# Substitutions in a minibinder against WtpC

The target was the archaeal molybdate/tungstate import ATP-binding protein WtpC.

Target sequence: MSIQKQQPETVVELSNLTKRFRDVTAVDDIDLSIRSGEFLTLLGPSGCGKTTTLRMVAGFEKPSDGVIRIDGEGVTNTAPYDRDTGMVFQQYALFPHMTVADNVAFGLEMQGRPRDEIDERTRDALEMVRLSGLGDRYPSELSGGQQQRVALARALIIEPSVLLLDEPLSNLDKKLRQEMRLEILRLHRELDVTMIYVTHNQDEALTMSDRMAVMNDGNIHQVGTPEEVYRHPADEFVADFIGNANLLGGQVTNVSADSYTVDLDNGASAQLAASTADSATVSEGRDVVLLFRPERFRIGARGETSGDNHLDGDVVEATFLGSHMEYLVDVGDEIVHVFKQTLVDGERFEQGEAVTLSFGRDAPFVIPGGST

Starting binder sequence: MSKFEKKILKSLKFDLYLLGLPPEEVEDDDDDEEDFKEMIEEAKKDPLGKKVLDYVKKKIEEYEKQ

Modelled complex:
Amino acid sequence: MSIQKQQPETVVELSNLTKRFRDVTAVDDIDLSIRSGEFLTLLGPSGCGKTTTLRMVAGFEKPSDGVIRIDGEGVTNTAPYDRDTGMVFQQYALFPHMTVADNVAFGLEMQGRPRDEIDERTRDALEMVRLSGLGDRYPSELSGGQQQRVALARALIIEPSVLLLDEPLSNLDKKLRQEMRLEILRLHRELDVTMIYVTHNQDEALTMSDRMAVMNDGNIHQVGTPEEVYRHPADEFVADFIGNANLLGGQVTNVSADSYTVDLDNGASAQLAASTADSATVSEGRDVVLLFRPERFRIGARGETSGDNHLDGDVVEATFLGSHMEYLVDVGDEIVHVFKQTLVDGERFEQGEAVTLSFGRDAPFVIPGGST
Amino acid sequence: MSKFEKKILKSLKFDLYLLGLPPEEVEDDDDDEEDFKEMIEEAKKDPLGKKVLDYVKKKIEEYEKQ
């Protein structure tokens, strides 16, 4: 009897993985471990290395350096068809001249499985993705969402150690994308299948992932849960890339055991809880950047304050977004994004109004300052 | 080249990817018959690639009989 309740064994391990294309380094010495049953996303802007990394795991791209292991076995030089992976492409890649059932069964046919096994597993795979009864149709007779479900069934029927998904929802409209997002999560939960999911869409990464790897320029900037990445970004790139970020520069001026003060570049002063920064970041005289999420501010008329800290400013723009208002507020050298819930009798501000933003001692996350 | 033939060529390219038989890096110009011939010749070098091509050909023949 092996360890049942605490065994997140590594299913995919990347060690010092590098890929160069002539004079461009697409993936630069990355390390990453994906655990059994984990849903991990690779997130980043175009050209960040996320698709190249996925393709190297699949075996479609040869690493220039480094090692890939799947289920503890080194597969770096193993042909793609000998790797225990399934793949879902951004373009569904269905055979237009084969039925739905034929498309789903393709991998088992290539494996030479007995006919009765193929038929049974194909039926079960179609039922799993809620396409029972559609096996005799052709891809041209399906909606985009149905074609995506066929692609999922085809990849899953071979029971891979890891399912690789390359921007699988990018061809779907918003409504179908949301629907398929939930379906992929359902399958992940029910099958406990390990997944590596490549996307440029931060909403997908934040809502679907057990952990996210945020990439840029061939590097992994941070790996963590959605909440960790959102609340405690490792650097300014992650902070600015994930969600809405206000980045206010300043300098630490007073440090005590449970708090410190920052003199902001705009002239205001903020008193902050020690918990808002790594202890190495907070020493007197240090340059820092305060990350504020728009929802952490409270906005009131000029001089109306609440809580520990205040920034005076003027409304540049006010936008109704339904459940909340978005205000752009000029606080000196910076324009700050502020969200305020839309309440029946709630106060609203217009362009040009003088306002005061209030925030608590724990509202920002504080990052080491770079150059200014 | 007919629309149907172009769809088959595109699917064959991605079928090789699905089975982990990546085609040689070629310009993404699906209208070029020479590129298709090169892709087929690369696939034939691998025993699984031959099996895929034979199976796809069989399915095309079945489809055309309908």

None of these binders was made or assayed; all structures and binding outcomes are predictions.

## Candidate 1: D15N

Asp15, in helix 1 of the binder, lay against target Phe95. Under D15N, predicted binding was far better than for the starting design. Asn15 kept that contact and added target Phe106, while binder Leu18 and Leu19 reached target Phe60 and Tyr81, respectively. A neutral amide was probably easier to bury among aromatic rings than a charged carboxylate. This candidate became the reference, the best design so far and the basis for further substitution.

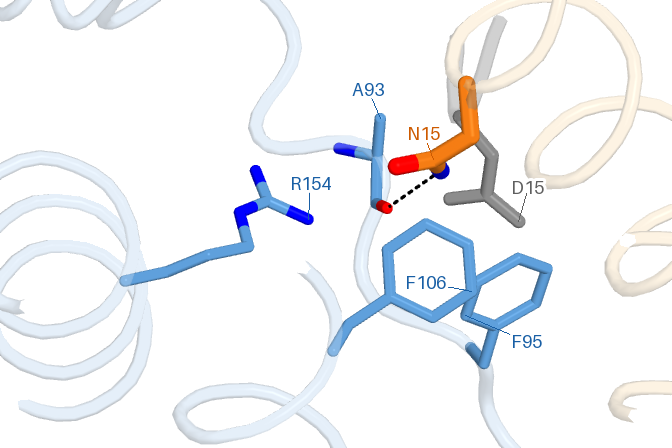
D15N beside target Ala93, Phe95, Phe106 and Arg154, with the old side chain gray, the new one orange and target residues blue. The close-ups each come from a single predicted structure, whose polar contacts are dashed; the text follows the consensus of the predictions, so the two can differ.

## Candidate 2: L12W and Q66M

Binder Leu12, in helix 1, only grazed target Phe95, and the binder's terminal Gln66 hydrogen-bonded to target Tyr138. With L12W and Q66M, the binder ranked far below the reference in predicted binding, and neither was kept. Met66 rested on Tyr138 without the hydrogen bond, and Trp12 found no stable partner. The binder shifted, its Phe4 and Ile8 losing target Pro96. The bulky indole may have displaced helix 1, although the two substitutions were not separated.

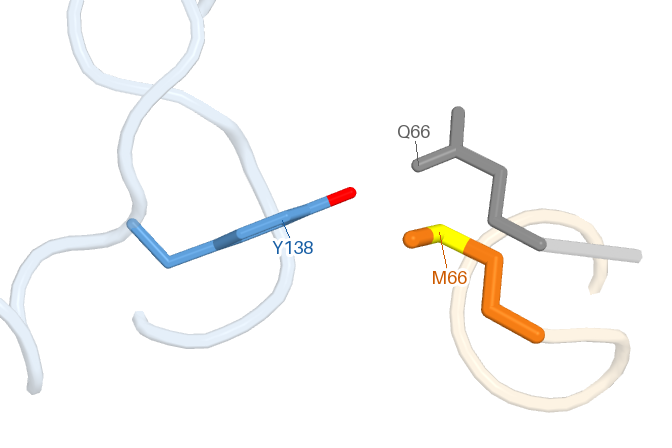
Q66M beside target Tyr138.

## Candidate 3: Y63L

Tyr63, in binder helix 3, packed against target His97 and Tyr138. Predicted affinity for the Y63L variant fell sharply, so tyrosine stayed. The candidate could not be placed reliably on the target, leaving its contacts unknown. A plausible reading is that a shorter, branched side chain could not replace a flat ring against these aromatic neighbors.

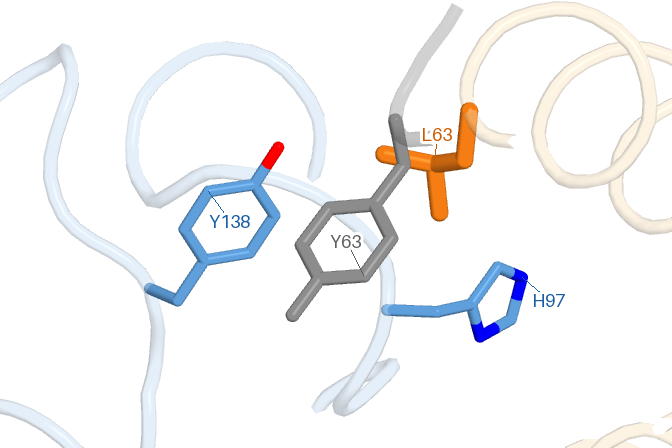
Y63L with target His97 and Tyr138.

## Candidate 4: S11W

Ser11, in binder helix 1, hydrogen-bonded to the backbone of target Leu94 and touched target Phe95. Incorporating S11W was predicted to reduce affinity greatly, and the reference stood. Trp11 lay against target Ala93 and Pro96 without the hydrogen bond, and binder Asn15 lost target Phe106. Contacts gained elsewhere did not compensate. The helix probably ran too close to the target backbone to accommodate so large a ring.

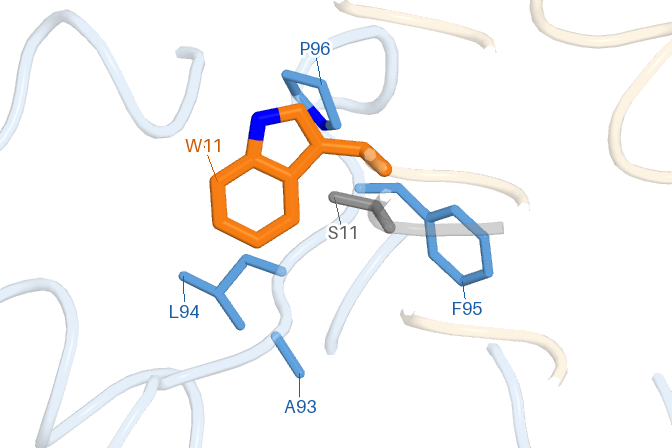
S11W alongside target Ala93, Leu94, Phe95 and Pro96.

## Candidate 5: S11N

The same binder serine, bonded to the backbone of target Leu94, was changed to asparagine, which is also polar but somewhat larger. Under S11N, modelled binding was far worse, and serine was retained. Asn11 touched target Pro96 but reproduced neither the backbone bond nor the packing on target Phe95. Together with the tryptophan result, this suggested a limit on size that polarity could not offset.

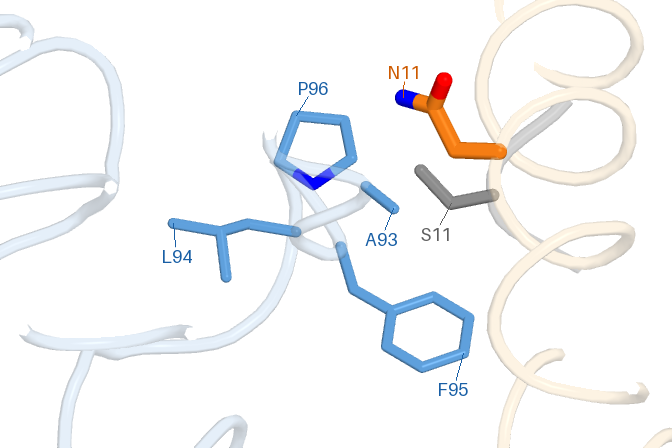
S11N and the target segment from Ala93 to Pro96.

## Candidate 6: L12K

Binder Leu12, with its marginal contact to target Phe95, was now replaced alone. With L12K, the binder's predicted rank was far below that of the reference, which stayed in place. No dependable bound arrangement emerged. So slight an original contact could not explain the loss; leucine may instead have supported the binder's own helical packing, where a charge would be costly.

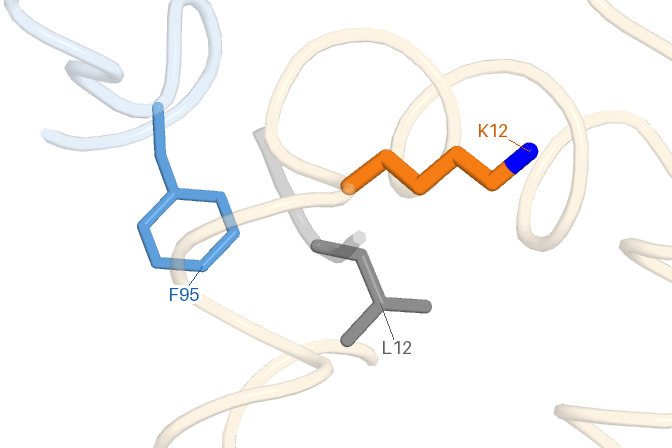
L12K near target Phe95, with the candidate superimposed on the reference pose.

## Candidate 7: I8T and L12Y

In binder helix 1, Ile8 packed against target Pro96 and His97, while Leu12 brushed target Phe95. Predicted affinity for the variant carrying I8T and L12Y dropped steeply, and both were discarded. The binder sat differently on the target, and neither new residue held a consistent contact. A smaller, more polar residue at position 8, disturbed packing at position 12, or both could have been responsible.

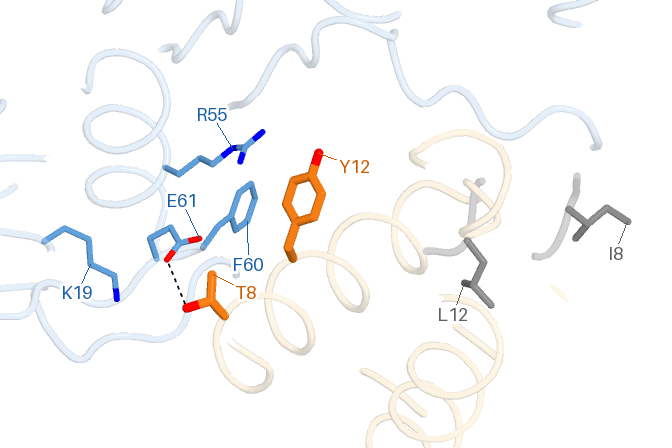
I8T and L12Y with target Lys19, Arg55, Phe60 and Glu61, the reference binder superimposed on the candidate's pose.

## Candidate 8: L18E and P22Y

Leu18, in binder helix 1, touched target Phe60, Met87 and Phe89; Pro22, in the following loop, had no regular target partner. Incorporating L18E and P22Y was predicted to boost affinity greatly, and both entered the new reference.

Glu18 still packed against Phe89 and formed a salt bridge with target Arg154. Binder Lys10, Ser11 and Phe14 also engaged target Tyr92. Glutamate can rest its methylene groups on a ring while its tip pairs with a cation, which offered a likely explanation. Tyr22 made no lasting target contact, but an effect on the loop could not be excluded.

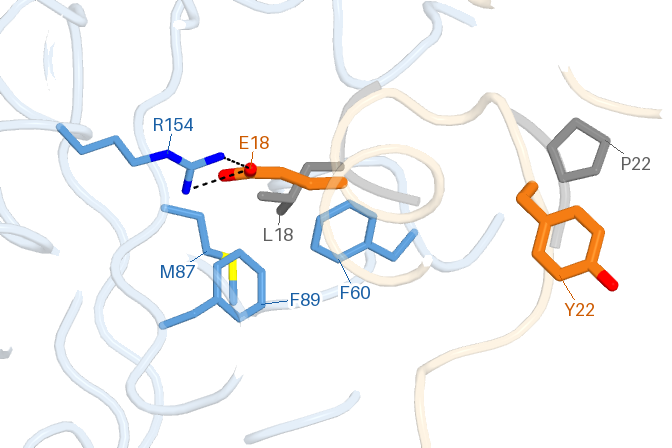
L18E and P22Y with target Phe60, Met87, Phe89 and Arg154.

## Candidate 9: G20K

Gly20, in the loop just after binder helix 1, scarcely reached target Pro80. Under G20K, predicted binding was far worse, so glycine remained. Lys20 packed against Pro80, and the contacts therefore did not account for the decline. Glycine can adopt backbone angles that strain other residues, and the turn out of the helix may have needed them.

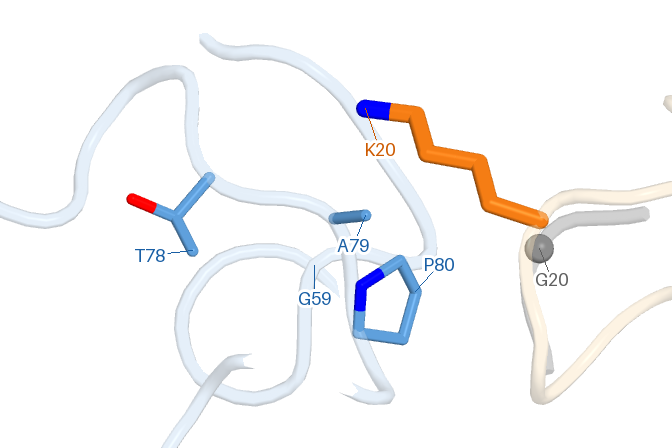
G20K near target Gly59, Thr78, Ala79 and Pro80.

## Candidate 10: K59R

Lys59, in binder helix 3, lay against target Met98 and formed a salt bridge with target Asp102. With K59R, the binder ranked alongside the reference in predicted binding, and the substitution was not adopted. Arg59 preserved both the Met98 packing and the salt bridge, suggesting that either long, positive side chain could serve.

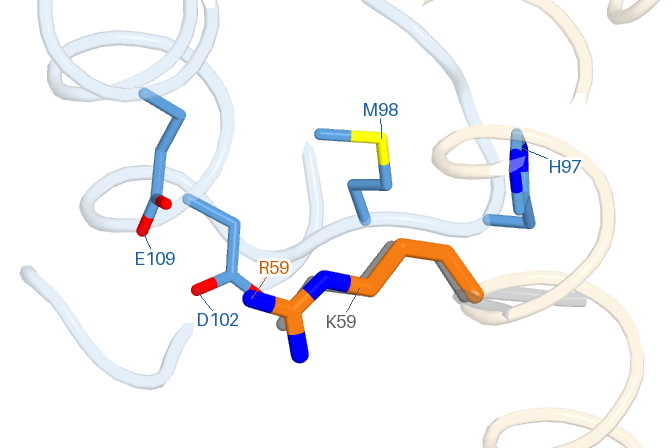
K59R among target His97, Met98, Asp102 and Glu109.

## Candidate 11: Y55V and Q66L

Tyr55, in binder helix 3, spanned target Met98, Phe106, Glu109 and Met110, and binder Gln66 hydrogen-bonded to target Tyr138. Predicted affinity with Y55V and Q66L stayed about the same, leaving the reference unchanged. Val55 retained only Met110, which binder Leu48 now also touched, and Leu66 rested on Tyr138. Neither the broad ring nor the terminal hydrogen bond appeared essential, though opposing effects might have cancelled.

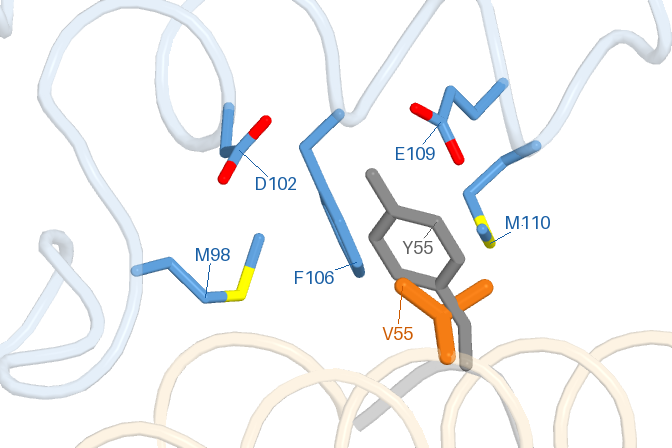
Y55V with target Met98, Asp102, Phe106, Glu109 and Met110.

## Candidate 12: S11A

In the current reference, binder Ser11 hydrogen-bonded to the backbone of target Tyr92 and Leu94 and touched target Phe95. Incorporating S11A left predicted affinity essentially unaltered, and serine was kept. Ala11 packed against target Ala93 and Phe95 despite having no hydroxyl to form those bonds. Since alanine was tolerated where asparagine and tryptophan were not, small size seemed to matter more than hydrogen bonding.

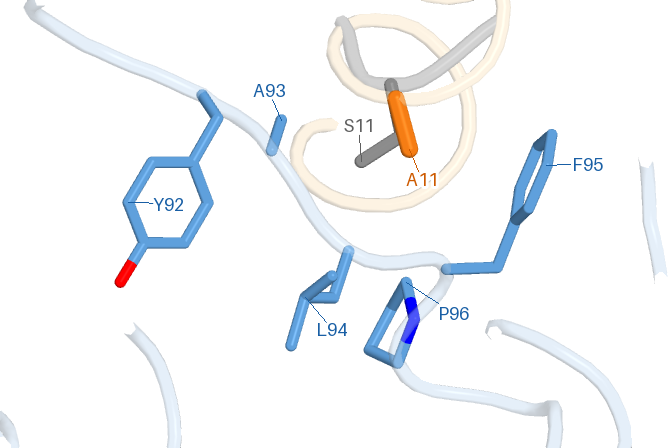
S11A beside the target segment from Tyr92 to Pro96.

## Candidate 13: F4K and E18L

Phe4, early in binder helix 1, packed against target Pro96 and His97; binder Glu18 touched target Phe89 and paired with target Arg154. Under F4K and E18L, computed binding was far worse, and neither was carried forward. Lys4 kept only Pro96. Leu18 recovered its earlier hydrophobic contacts but gave up the salt bridge. A decline with binder Tyr22 still present was consistent with Glu18 being valuable, although losing the Phe4 ring could also have caused it.

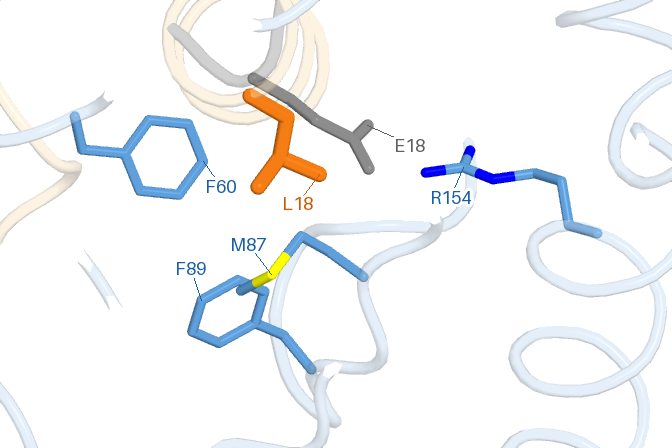
E18L with target Phe60, Met87, Phe89 and Arg154.

## Candidate 14: F14H and V26P

Phe14, in binder helix 1, contacted target Phe89, Tyr92 and Ala93, and the binder's loop residue Val26 also touched Tyr92. With F14H and V26P, the binder was predicted to rank below the reference, and both were set aside. His14 retained only Ala93, and Pro26 had no persistent target contact. Binder Lys10, Ser11 and Asp28 also lost interactions with Tyr92. A looser hold on that tyrosine was the likely cause, but either substitution could have produced it.

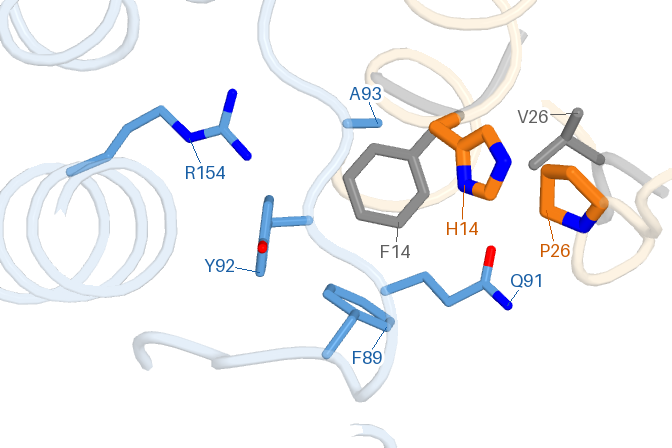
F14H and V26P with target Phe89, Gln91, Tyr92, Ala93 and Arg154.

## Candidate 15: F14E

Binder Phe14, resting on target Phe89, Tyr92 and Ala93, was next exchanged for a charged residue. Predicted affinity for the F14E variant stayed roughly level, and phenylalanine remained in the reference. Glu14 held the same partners, while binder Tyr17 gained contact with Phe89. The position apparently did not require a ring, perhaps because glutamate had enough reach to cover the same surface.

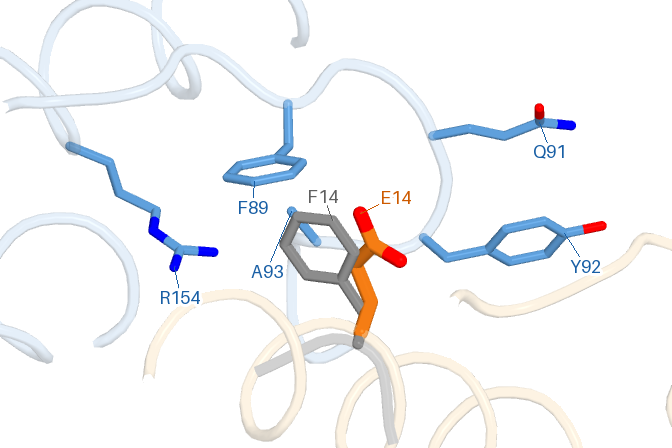
F14E beside target Phe89, Gln91, Tyr92, Ala93 and Arg154.

## Candidate 16: F4Y and Y17F

In binder helix 1, Phe4 lay on target Pro96 and His97, while Tyr17 touched target Phe60 and hydrogen-bonded to target Arg55. Incorporating F4Y and Y17F did not appreciably alter predicted affinity, and neither was adopted. Both rings kept their packing. Tyr4 added hydrogen bonds to the backbone of Pro96 and His97, whereas Phe17 lost the bond to Arg55. Either the hydroxyls mattered little or the gain balanced the loss.

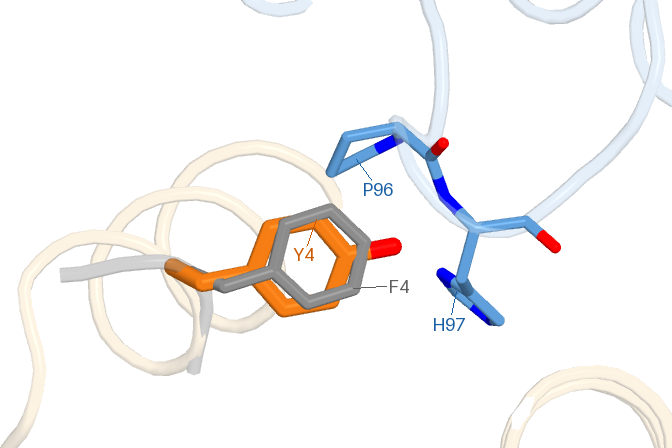
F4Y next to target Pro96 and His97.

## Candidate 17: K7R and K10E

Also in binder helix 1, Lys7 made only glancing contact with target Pro96, and Lys10 lay against target Tyr92. Under K7R and K10E, predicted binding was worse, and both lysines were retained. Arg7 remained marginal, Glu10 held no stable contact, and binder Phe14, Val26 and Asp28 lost interactions with Tyr92. The charge reversal may have unsettled this cluster by repelling the binder's acidic loop, though K10E was not examined alone.

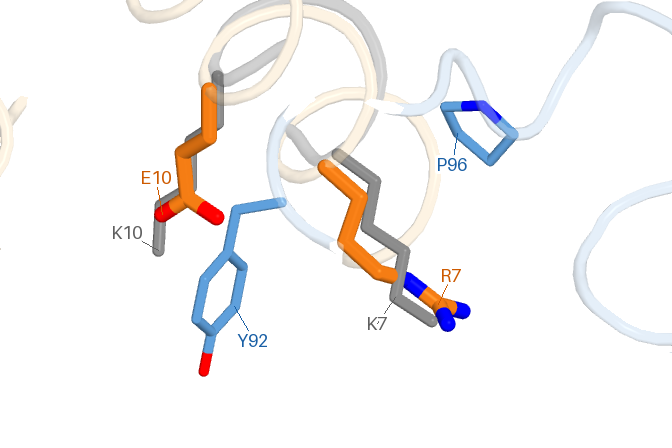
K7R and K10E with target Tyr92 and Pro96.

## The final design

Candidate 8, carrying D15N, L18E and P22Y, was the best overall. It ranked far above the starting design in predicted binding, and its interface was modelled with confidence.

Final binder sequence: MSKFEKKILKSLKFNLYELGLYPEEVEDDDDDEEDFKEMIEEAKKDPLGKKVLDYVKKKIEEYEKQ

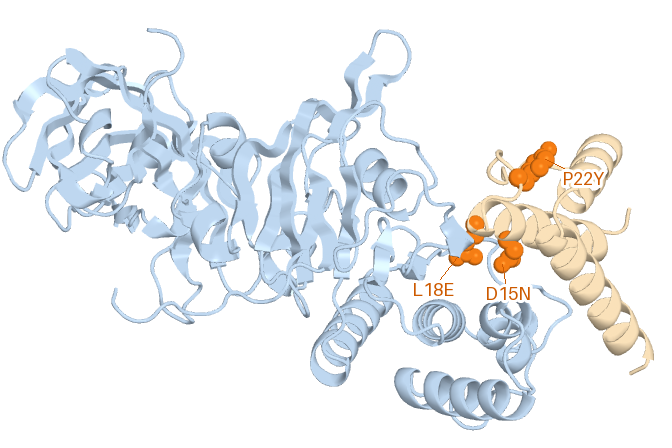
The whole final complex, with the target pale blue, the binder pale orange and the side chains introduced by D15N, L18E and P22Y as orange spheres.

## What WtpC wants from a binder

The predictions favored a binder whose helix 1 fitted closely along the target from Phe89 to His97. On that helix, they preferred a small residue at position 11, neutral asparagine over aspartate at 15 and, probably, glutamate at 18 to pair with target Arg154. Designs that held up also kept a ring at binder position 4, isoleucine at 8 and contact with target Tyr92, though that evidence came mainly from paired substitutions. Binder position 14 accepted phenylalanine or glutamate.

On binder helix 3, the predictions favored tyrosine over leucine at 63, against target His97 and Tyr138, and accepted lysine or arginine at 59, opposite target Asp102. Binder positions 55 and 66 tolerated valine and leucine together.

The predictions argued against enlarging binder position 11, removing the ring at 63 or, less certainly, reversing the charge at 10. They also disfavored replacing binder Leu12 or Gly20: both hardly touched the target, yet lysine at either position carried a large predicted cost.